Fitting a nanobody to an HPt domain

The surface this nanobody covers on its target, an HPt domain-containing protein from a Chloroflexota bacterium, has two parts. One is a loop mixing acidic and hydrophobic residues, and the other is a helical face rich in methionines and aromatic rings. All structures and binding outcomes here are computed, and confirming them would take experiments.

Target sequence: MYVFNISIRVLDNYILRVGILQSMDDFDVEEWAEMQTKYVTHIISEIPKIKAALNSKDYEGLRIFGHNIKGSGGMYGFDDVTDVGFKMESLAKAEDFNSLEAVVGELETIINAKNCK

Starting nanobody: QVQLQESGGGLVQAGGSLRLSCTVSGRTSRPYILGWFRQAAGKGREFVAAMVIVNGTTYHTDSVKGRFTISKDSAKNTMYLQMNSLKPEDTAVYYCAHKRLTFGSGDFDDVDNWGQGTQVTVSS

Backbone model:
């Protein structure tokens, strides 16, 4: 019954919705949340490879990964991932193992916190 | 399908300012990126700036950082490129670009739709 009840408030909302055909901000909220979750899950799946690259001192592999998350973190609303990517890329270029070890730990901590949500 | 219409190009003296507009129409429920590319005569099309529309995150190429600002007015379905301190090397055709957000990529190399372009000419 209330779904089809036409009142002034319901009619006003209907008119406003019809008058606003399309907005650049109209996104499927569930699809966006799913994309963010998939991004987080993807980064988690990469952690073992990044740890292996760290242990084998594969600095070029770490640089490439850092570059990629620097570029992608903000796209999914994760500025902290972007910041870690910047640090990782820079430290990999400098071949600074101890600082890279700390940054890999930082990445794991922040990404696991997003996965628990 | 997303449709893009640029405007605001023209002739401007070095040191001057210009604001480009890109009006977006059509329907999409997927998150997307709107951006600006430019192409100088005899050169390839190069990335200038972009905005992830769902969250407002912006990117700029190094040569325009501090001079160009990307913004949006959602009420007008319009993205802007404010260009300040213009230099002759900024002379190019500027294109609005639409790209669906792709999983795992941080690069802006797979544009889904282009606008028609608008000429910006910066005289010395």
């Amino acid at each position: 019954m209330y779904v089809f009840n036409i009142s002034i408030r319901v009619l006003d909302n209907y008119i406003l919705r019809v008058g606003i055909l399309q907005s650049m901000d109209d996104f499927d909220v569930e699809e966006w949340a799913e994309m963010q979750t998939k991004y987080v899950t993807h980064i988690i799946s990469e952690i073992p490879k990044i740890k292996a690259a760290l242990n084998s001192k594969d600095y070029e592999g770490l640089r490439i990964f850092g570059h990629n998350i620097k570029g992608s973190g903000g796209m999914y609303g994760f500025d902290d991932v972007t910041d870690v990517g910047f640090k990782m890329e820079s430290l990999a270029k400098a071949e600074d193992f101890n600082s890279l070890e700390a940054v890999v730990g930082e990445l794991e901590t922040i990404i696991n916190a997003k996965n628990c949500k | 399908q997303v449709q893009l219409q640029e405007s605001g190009g023209g002739l401007v003296q070095a040191g001057g300012s210009l604001r480009l507009s890109c009006t977006v129409s059509g329907r999409t429920s997927r998150p997307y990126i709107l951006g600006w590319f430019r192409q100088a005569a005899g050169k390839g099309r190069e990335f200038v700036a972009a905005m992830v529309i769902v969250n407002g995150t912006t990117y700029h190429t190094d040569s325009v950082k501090g001079r160009f600002t990307i913004s949006k007015d959602s009420a007008k379905n319009t993205m802007y490129l404010q260009m300040n301190s213009l230099k002759p090397e900024d002379t190019a055709v500027y294109y609005c670009a639409h790209k669906r957000l792709t999983f795992g990529s941080g690069d802006f190399d797979d544009v889904d739709n282009w606008g028609q372009g608008t000429q910006v000419t910066v005289s010395s």

Numbering is sequential along each chain and follows no antibody scheme. The target loop spans Q22 to D28, and the helical face includes W32, M35, K38, Y39, M75 and Y76. The nanobody reaches them with its binding loops, CDR1 to CDR3, and part of its framework. Every substitution is in the binder, and each candidate is built from and compared with the reference, the best design so far.

What does R27V do in CDR1?

Prediction: The candidate is more likely to bind, by the model, and becomes the reference. The arginine rests against target Q22, whereas valine only grazes Q22, S23 and M24. Nearby, binder S29 gains contact with target F27. Since valine itself touches so little, the benefit may come from how the rest of CDR1 settles.

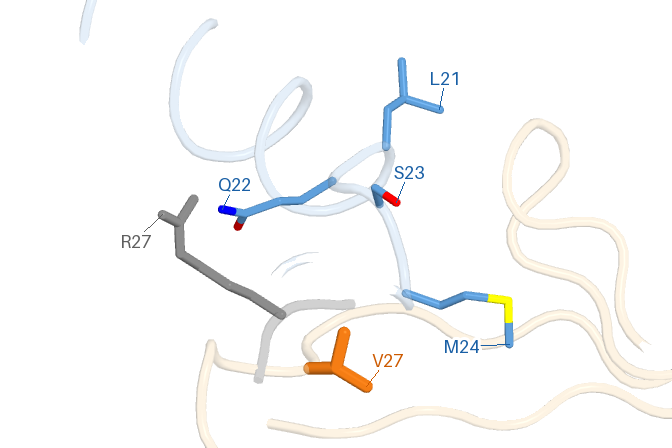
R27V beside target L21, Q22, S23 and M24, with the old side chain gray, the new one orange and the target residues blue. Each close-up shows one of several predicted models, with close polar atoms joined by dashes; the text follows the consensus of the predictions, so the two can differ.

How does I33L, also in CDR1, compare?

Prediction: By the model, binding is about as likely as before, so I33 stays. Isoleucine lies against target M75, and leucine, equal in size but branched farther from the backbone, hardly reaches it. Close packing here appears to add little.

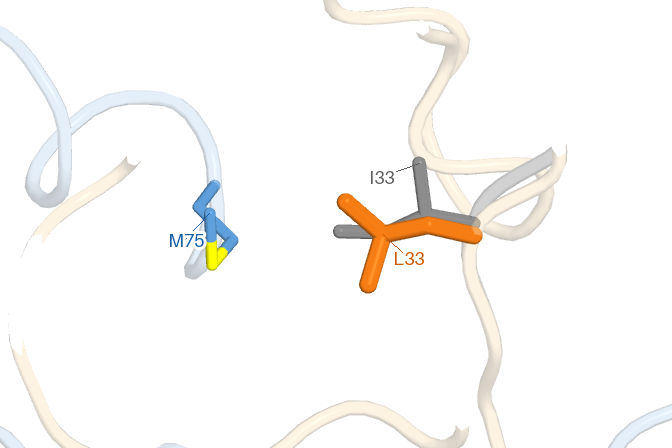
I33L next to target M75.

What follows from L101W in CDR3?

Prediction: The model rates this candidate less likely to bind, and L101 is kept. Leucine sits among target W32, M35, M75 and Y76. Tryptophan touches the same residues and adds a hydrogen bond to Y76, but binder T102 loses its backbone hydrogen bond to that tyrosine, and binder S29 parts from target F27. The larger ring probably fits only by disturbing other contacts.

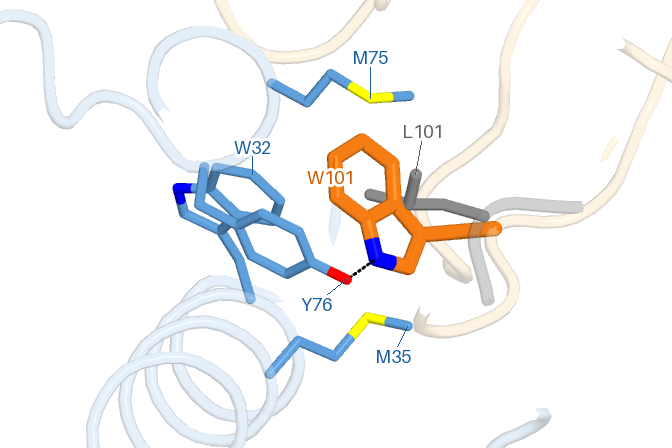
L101W among target W32, M35, M75 and Y76, with the old binder laid onto the new pose.

What is the effect of Y59D in CDR2?

Prediction: Binding becomes less likely in the model, so the reference stands. The tyrosine hydrogen-bonds to the backbone of target G71 and M75 and leans on M75. Aspartate, short and charged, makes no lasting contact and presumably cannot span the gap. Packing is also lost between binder K72 and target M24, and between binder L101 and target M75.

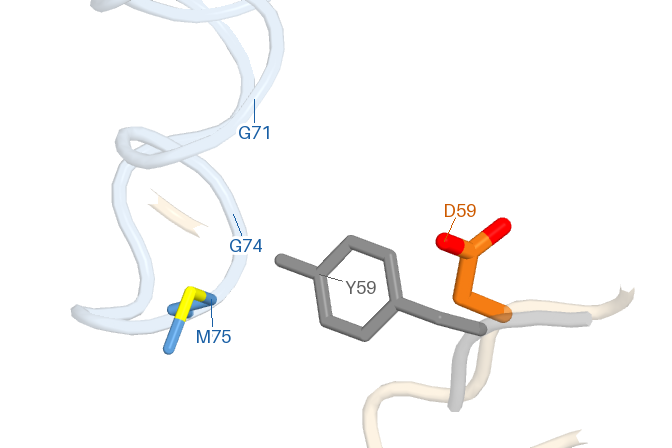
Y59D near target G71, G74 and M75.

How does the CDR3 substitution F103L fare?

Prediction: This candidate is modelled as more likely to bind and is the new reference. Phenylalanine contacts target K38, Y39, H42 and Y76. Leucine keeps the packing with K38 and Y39, and its backbone hydrogen-bonds to Y76, a bond also seen in the starting design. Binder K72 loses its packing against target M24. A smaller side chain may seat the CDR3 backbone more comfortably, even while covering less surface.

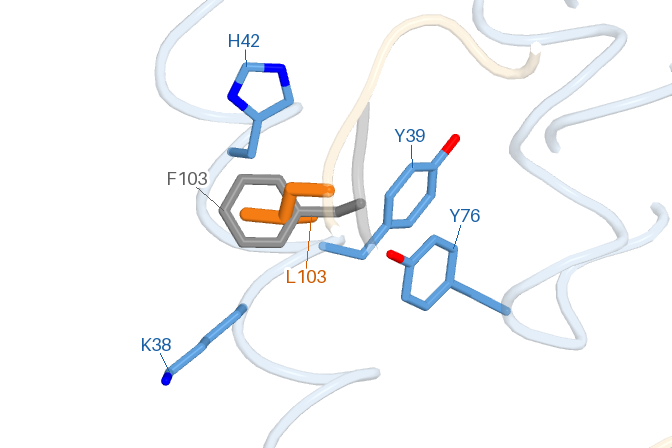
F103L with target K38, Y39, H42 and Y76.

What happens with N55S in CDR2?

Prediction: The model makes binding less likely, and N55 remains. The asparagine amide hydrogen-bonds to the backbone of target G74 and M75, while serine only brushes W32 and G74. Serine is polar too, but it is probably too short to reach the same backbone groups.

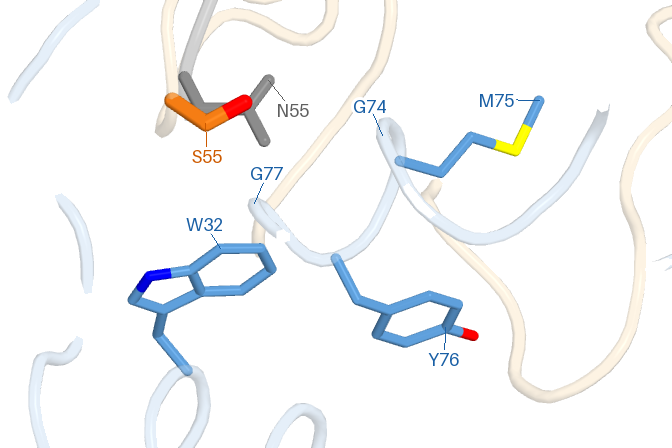
N55S near target W32, G74, M75, Y76 and G77.

What about N55Y at the same position?

Prediction: The candidate is far less likely to bind, by the model, and is set aside. No reliable arrangement of the complex emerges, so the tyrosine's contacts cannot be described. A plausible reading is that a bulky ring cannot reproduce asparagine's close hydrogen bonding to target G74 and M75.

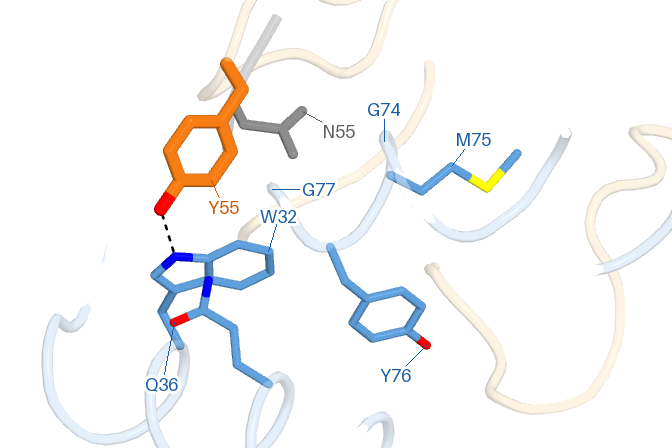
N55Y with target W32, Q36 and G74 to G77.

Where does Y59L leave the design?

Prediction: It is less likely to bind, according to the model, so Y59 is retained. Leucine still touches target M75 but cannot make tyrosine's hydrogen bonds to the G71 and M75 backbone. Binder F108 loses contact with target M75, while binder P31 gains contact with target E31. Taken with Y59D, this suggests that the position needs both reach and a hydrogen-bonding tip.

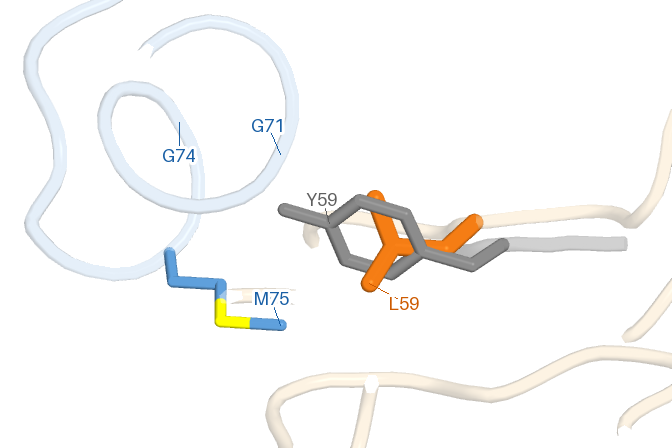
Y59L beside target G71, G74 and M75.

What does P31S in CDR1 change?

Prediction: Modelled binding becomes far less likely, and the reference keeps P31. Proline nestles against target F27, W32 and M35. Serine makes only a glancing contact with M35, and the nanobody docks differently. Proline offers a nonpolar ring and restricts the backbone, and losing either property could explain the shift.

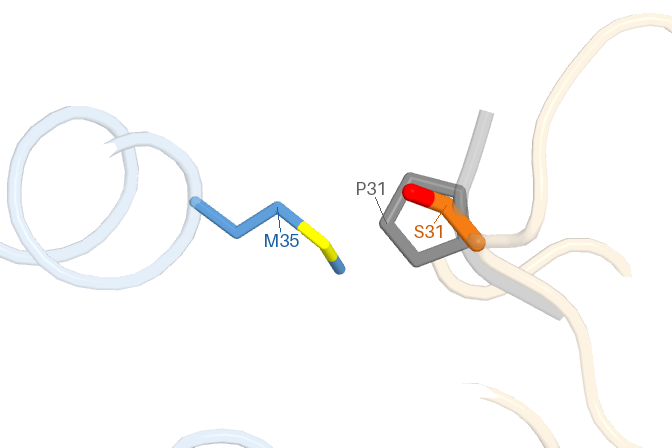
P31S near target M35, with the old binder laid onto the new pose.

How do L103V and G106E act together in CDR3?

Prediction: The model finds the candidate more likely to bind, and both substitutions enter the reference. Valine keeps leucine's backbone hydrogen bond to target Y76 and extends the packing from K38 and Y39 to include M35, H42 and Y76. Where glycine merely skims the target, glutamate lies along S72, M75 and Y76 and hydrogen-bonds to Y76. Binder K72 also regains its packing with target M24. Compact valine may fit the helix better, and glutamate may fill unused space, but neither is tested alone, so the credit cannot be assigned.

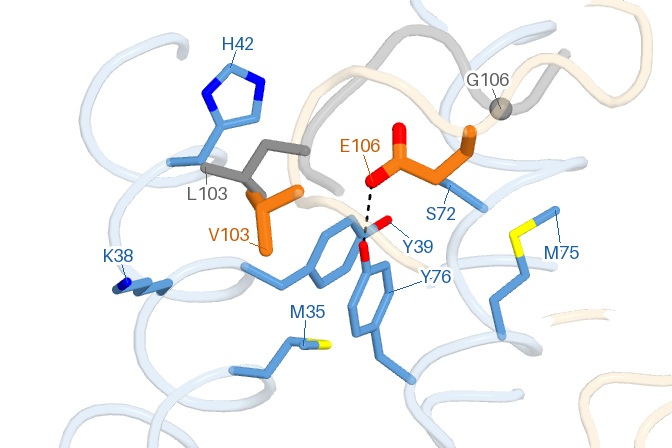
L103V and G106E with target M35, K38, Y39, H42, S72, M75 and Y76.

What comes of Y32I in CDR1?

Prediction: This candidate is computed to be less likely to bind, so Y32 stays. Tyrosine hydrogen-bonds to the backbone of target M24 and rests on F27, while isoleucine holds no steady contact. Binder V27, R30 and L34 gain contacts, including a salt bridge from R30 to target E31, but binder P31 and I53 lose target F27, and binder S29 loses its packing with target D28. The tyrosine may help organize the binder around this loop.

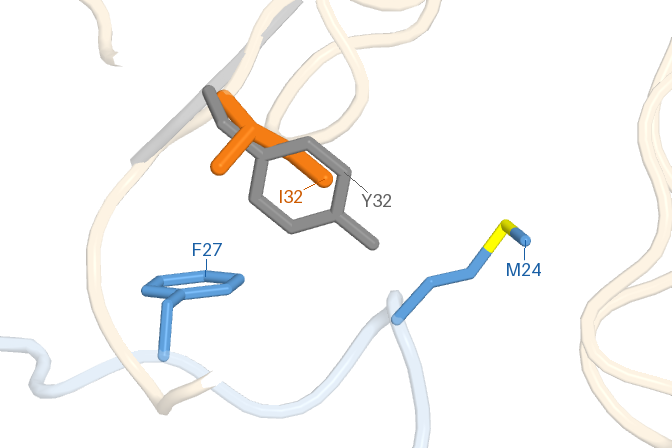
Y32I beside target M24 and F27.

How does I33L behave in the current reference?

Prediction: The model sees essentially no change in the likelihood of binding, and I33 is kept. Isoleucine's contact with target M75 again fades to a light touch with leucine. The intervening CDR3 substitutions seem to leave this tolerance intact.

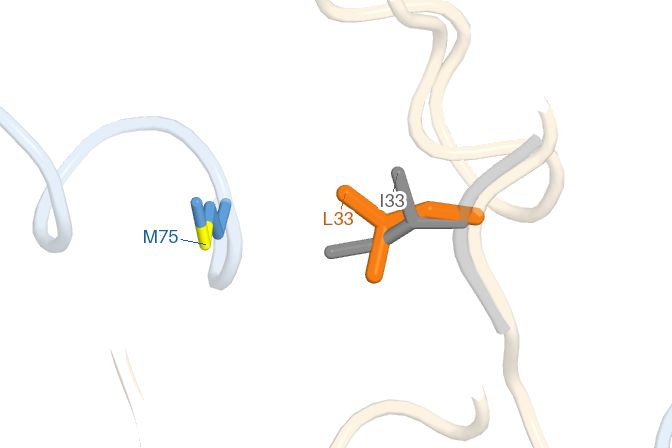
I33L alongside target M75.

What results from pairing I33P in CDR1 with N55D in CDR2?

Prediction: Binding is far less likely, by the model, and neither substitution is carried forward. In the reference, I33 touches target M75 and N55 bonds to the backbone of target G74 and M75, but the candidate cannot be placed with confidence. Proline removes a backbone hydrogen-bond donor and may distort the fold, while aspartate replaces a side-chain donor with a negative charge. Either or both could be responsible.

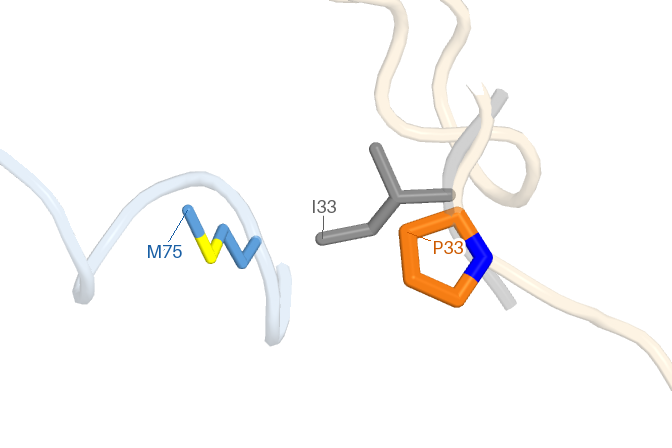
I33P near target M75, with the variant laid onto the earlier design's pose.

How does a candidate with L101Y and V103I in CDR3 compare?

Prediction: The model judges it far less likely to bind, leaving the reference unchanged. Tyrosine retains leucine's partners and adds a hydrogen bond to the backbone of target M75. Isoleucine keeps target K38, Y39 and H42 but loses valine's contacts with M35 and Y76, hydrogen bond included. Binder T57 lets go of target G74 and binder V24 of target M24, although binder R30 gains a salt bridge to target E31. Crowding by the larger side chains would agree with L101W, but their separate effects are unknown.

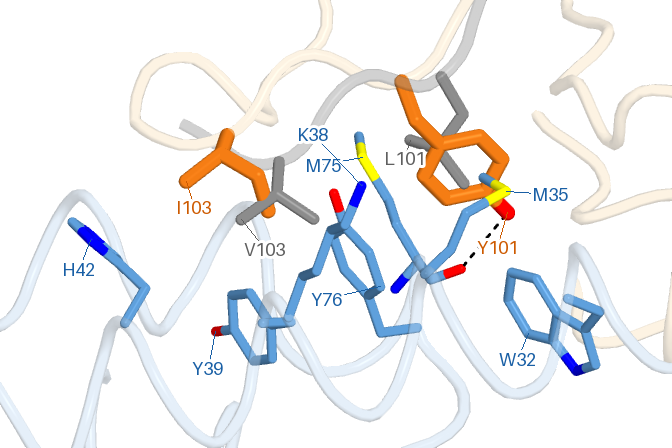
L101Y and V103I among target W32, M35, K38, Y39, H42, M75 and Y76.

What does I53V do in CDR2?

Prediction: The candidate is about equally likely to bind in the model, and the reference holds. Isoleucine touches target M24 and F27, while valine, a carbon shorter, keeps only F27. Binder V24 also loses target M24. These particular contacts with the methionine appear dispensable.

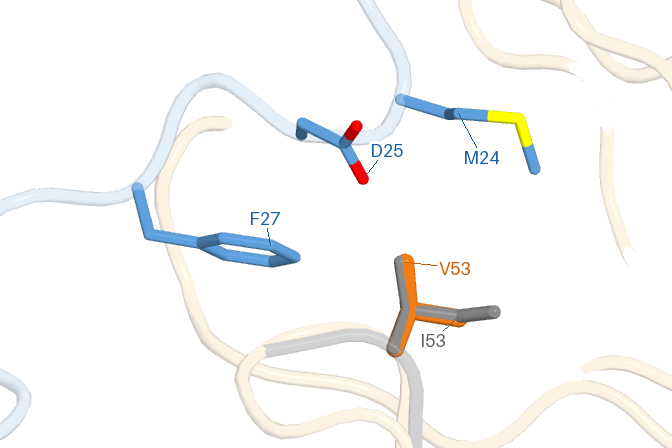
I53V with target M24, D25 and F27.

What is the effect of S29N in CDR1?

Prediction: The computed likelihood of binding stays about level, so S29 remains. Asparagine preserves the contact with target F27 and the backbone-to-backbone hydrogen bond with D28, though it no longer packs against D28. Binder R30 gains a salt bridge to target E31. A bond between backbones needs no particular side chain, which may explain the tolerance.

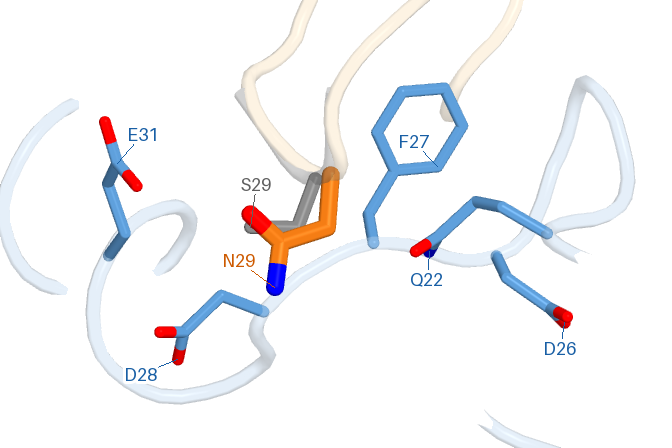
S29N near target Q22, D26, F27, D28 and E31.

The best design overall carries R27V, F103V (by way of leucine) and G106E. By the model it is far more likely to bind than the starting nanobody, and its interface is predicted with moderate confidence.

Final nanobody: QVQLQESGGGLVQAGGSLRLSCTVSGVTSRPYILGWFRQAAGKGREFVAAMVIVNGTTYHTDSVKGRFTISKDSAKNTMYLQMNSLKPEDTAVYYCAHKRLTVGSEDFDDVDNWGQGTQVTVSS

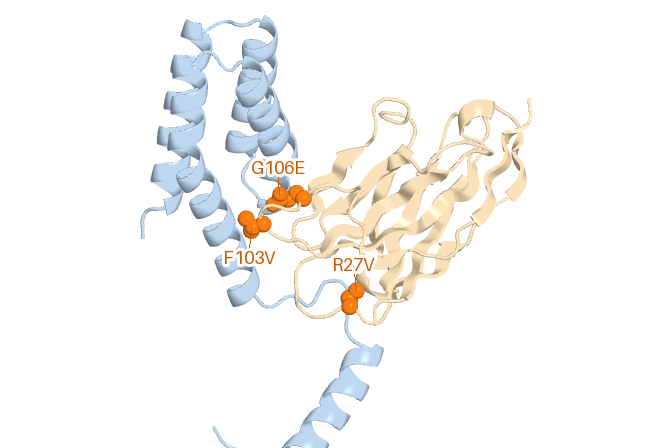
The whole final complex, with the target pale blue, the binder pale orange and the side chains that differ from the start as orange spheres.

On the helical face, the predictions favor modest hydrophobic side chains: leucine at binder position 101 and valine at 103, the latter paired with a glutamate at 106 that reaches target Y76. They also favor binder N55 and Y59, whose lengths and polar tips suit the target backbone at G71, G74 and M75. Toward the target loop, they favor binder P31 and Y32 against target F27, and valine over arginine at binder position 27. Framework residues K72, S74 and N77 add polar contacts to that loop but are untested, and binder positions 29, 33 and 53 tolerate the conservative substitutions tried. The predictions argue against aromatic bulk at 101 and 103, giving up the proline at 31, and trading away the hydrogen bonds that positions 32, 55 and 59 make to the target backbone.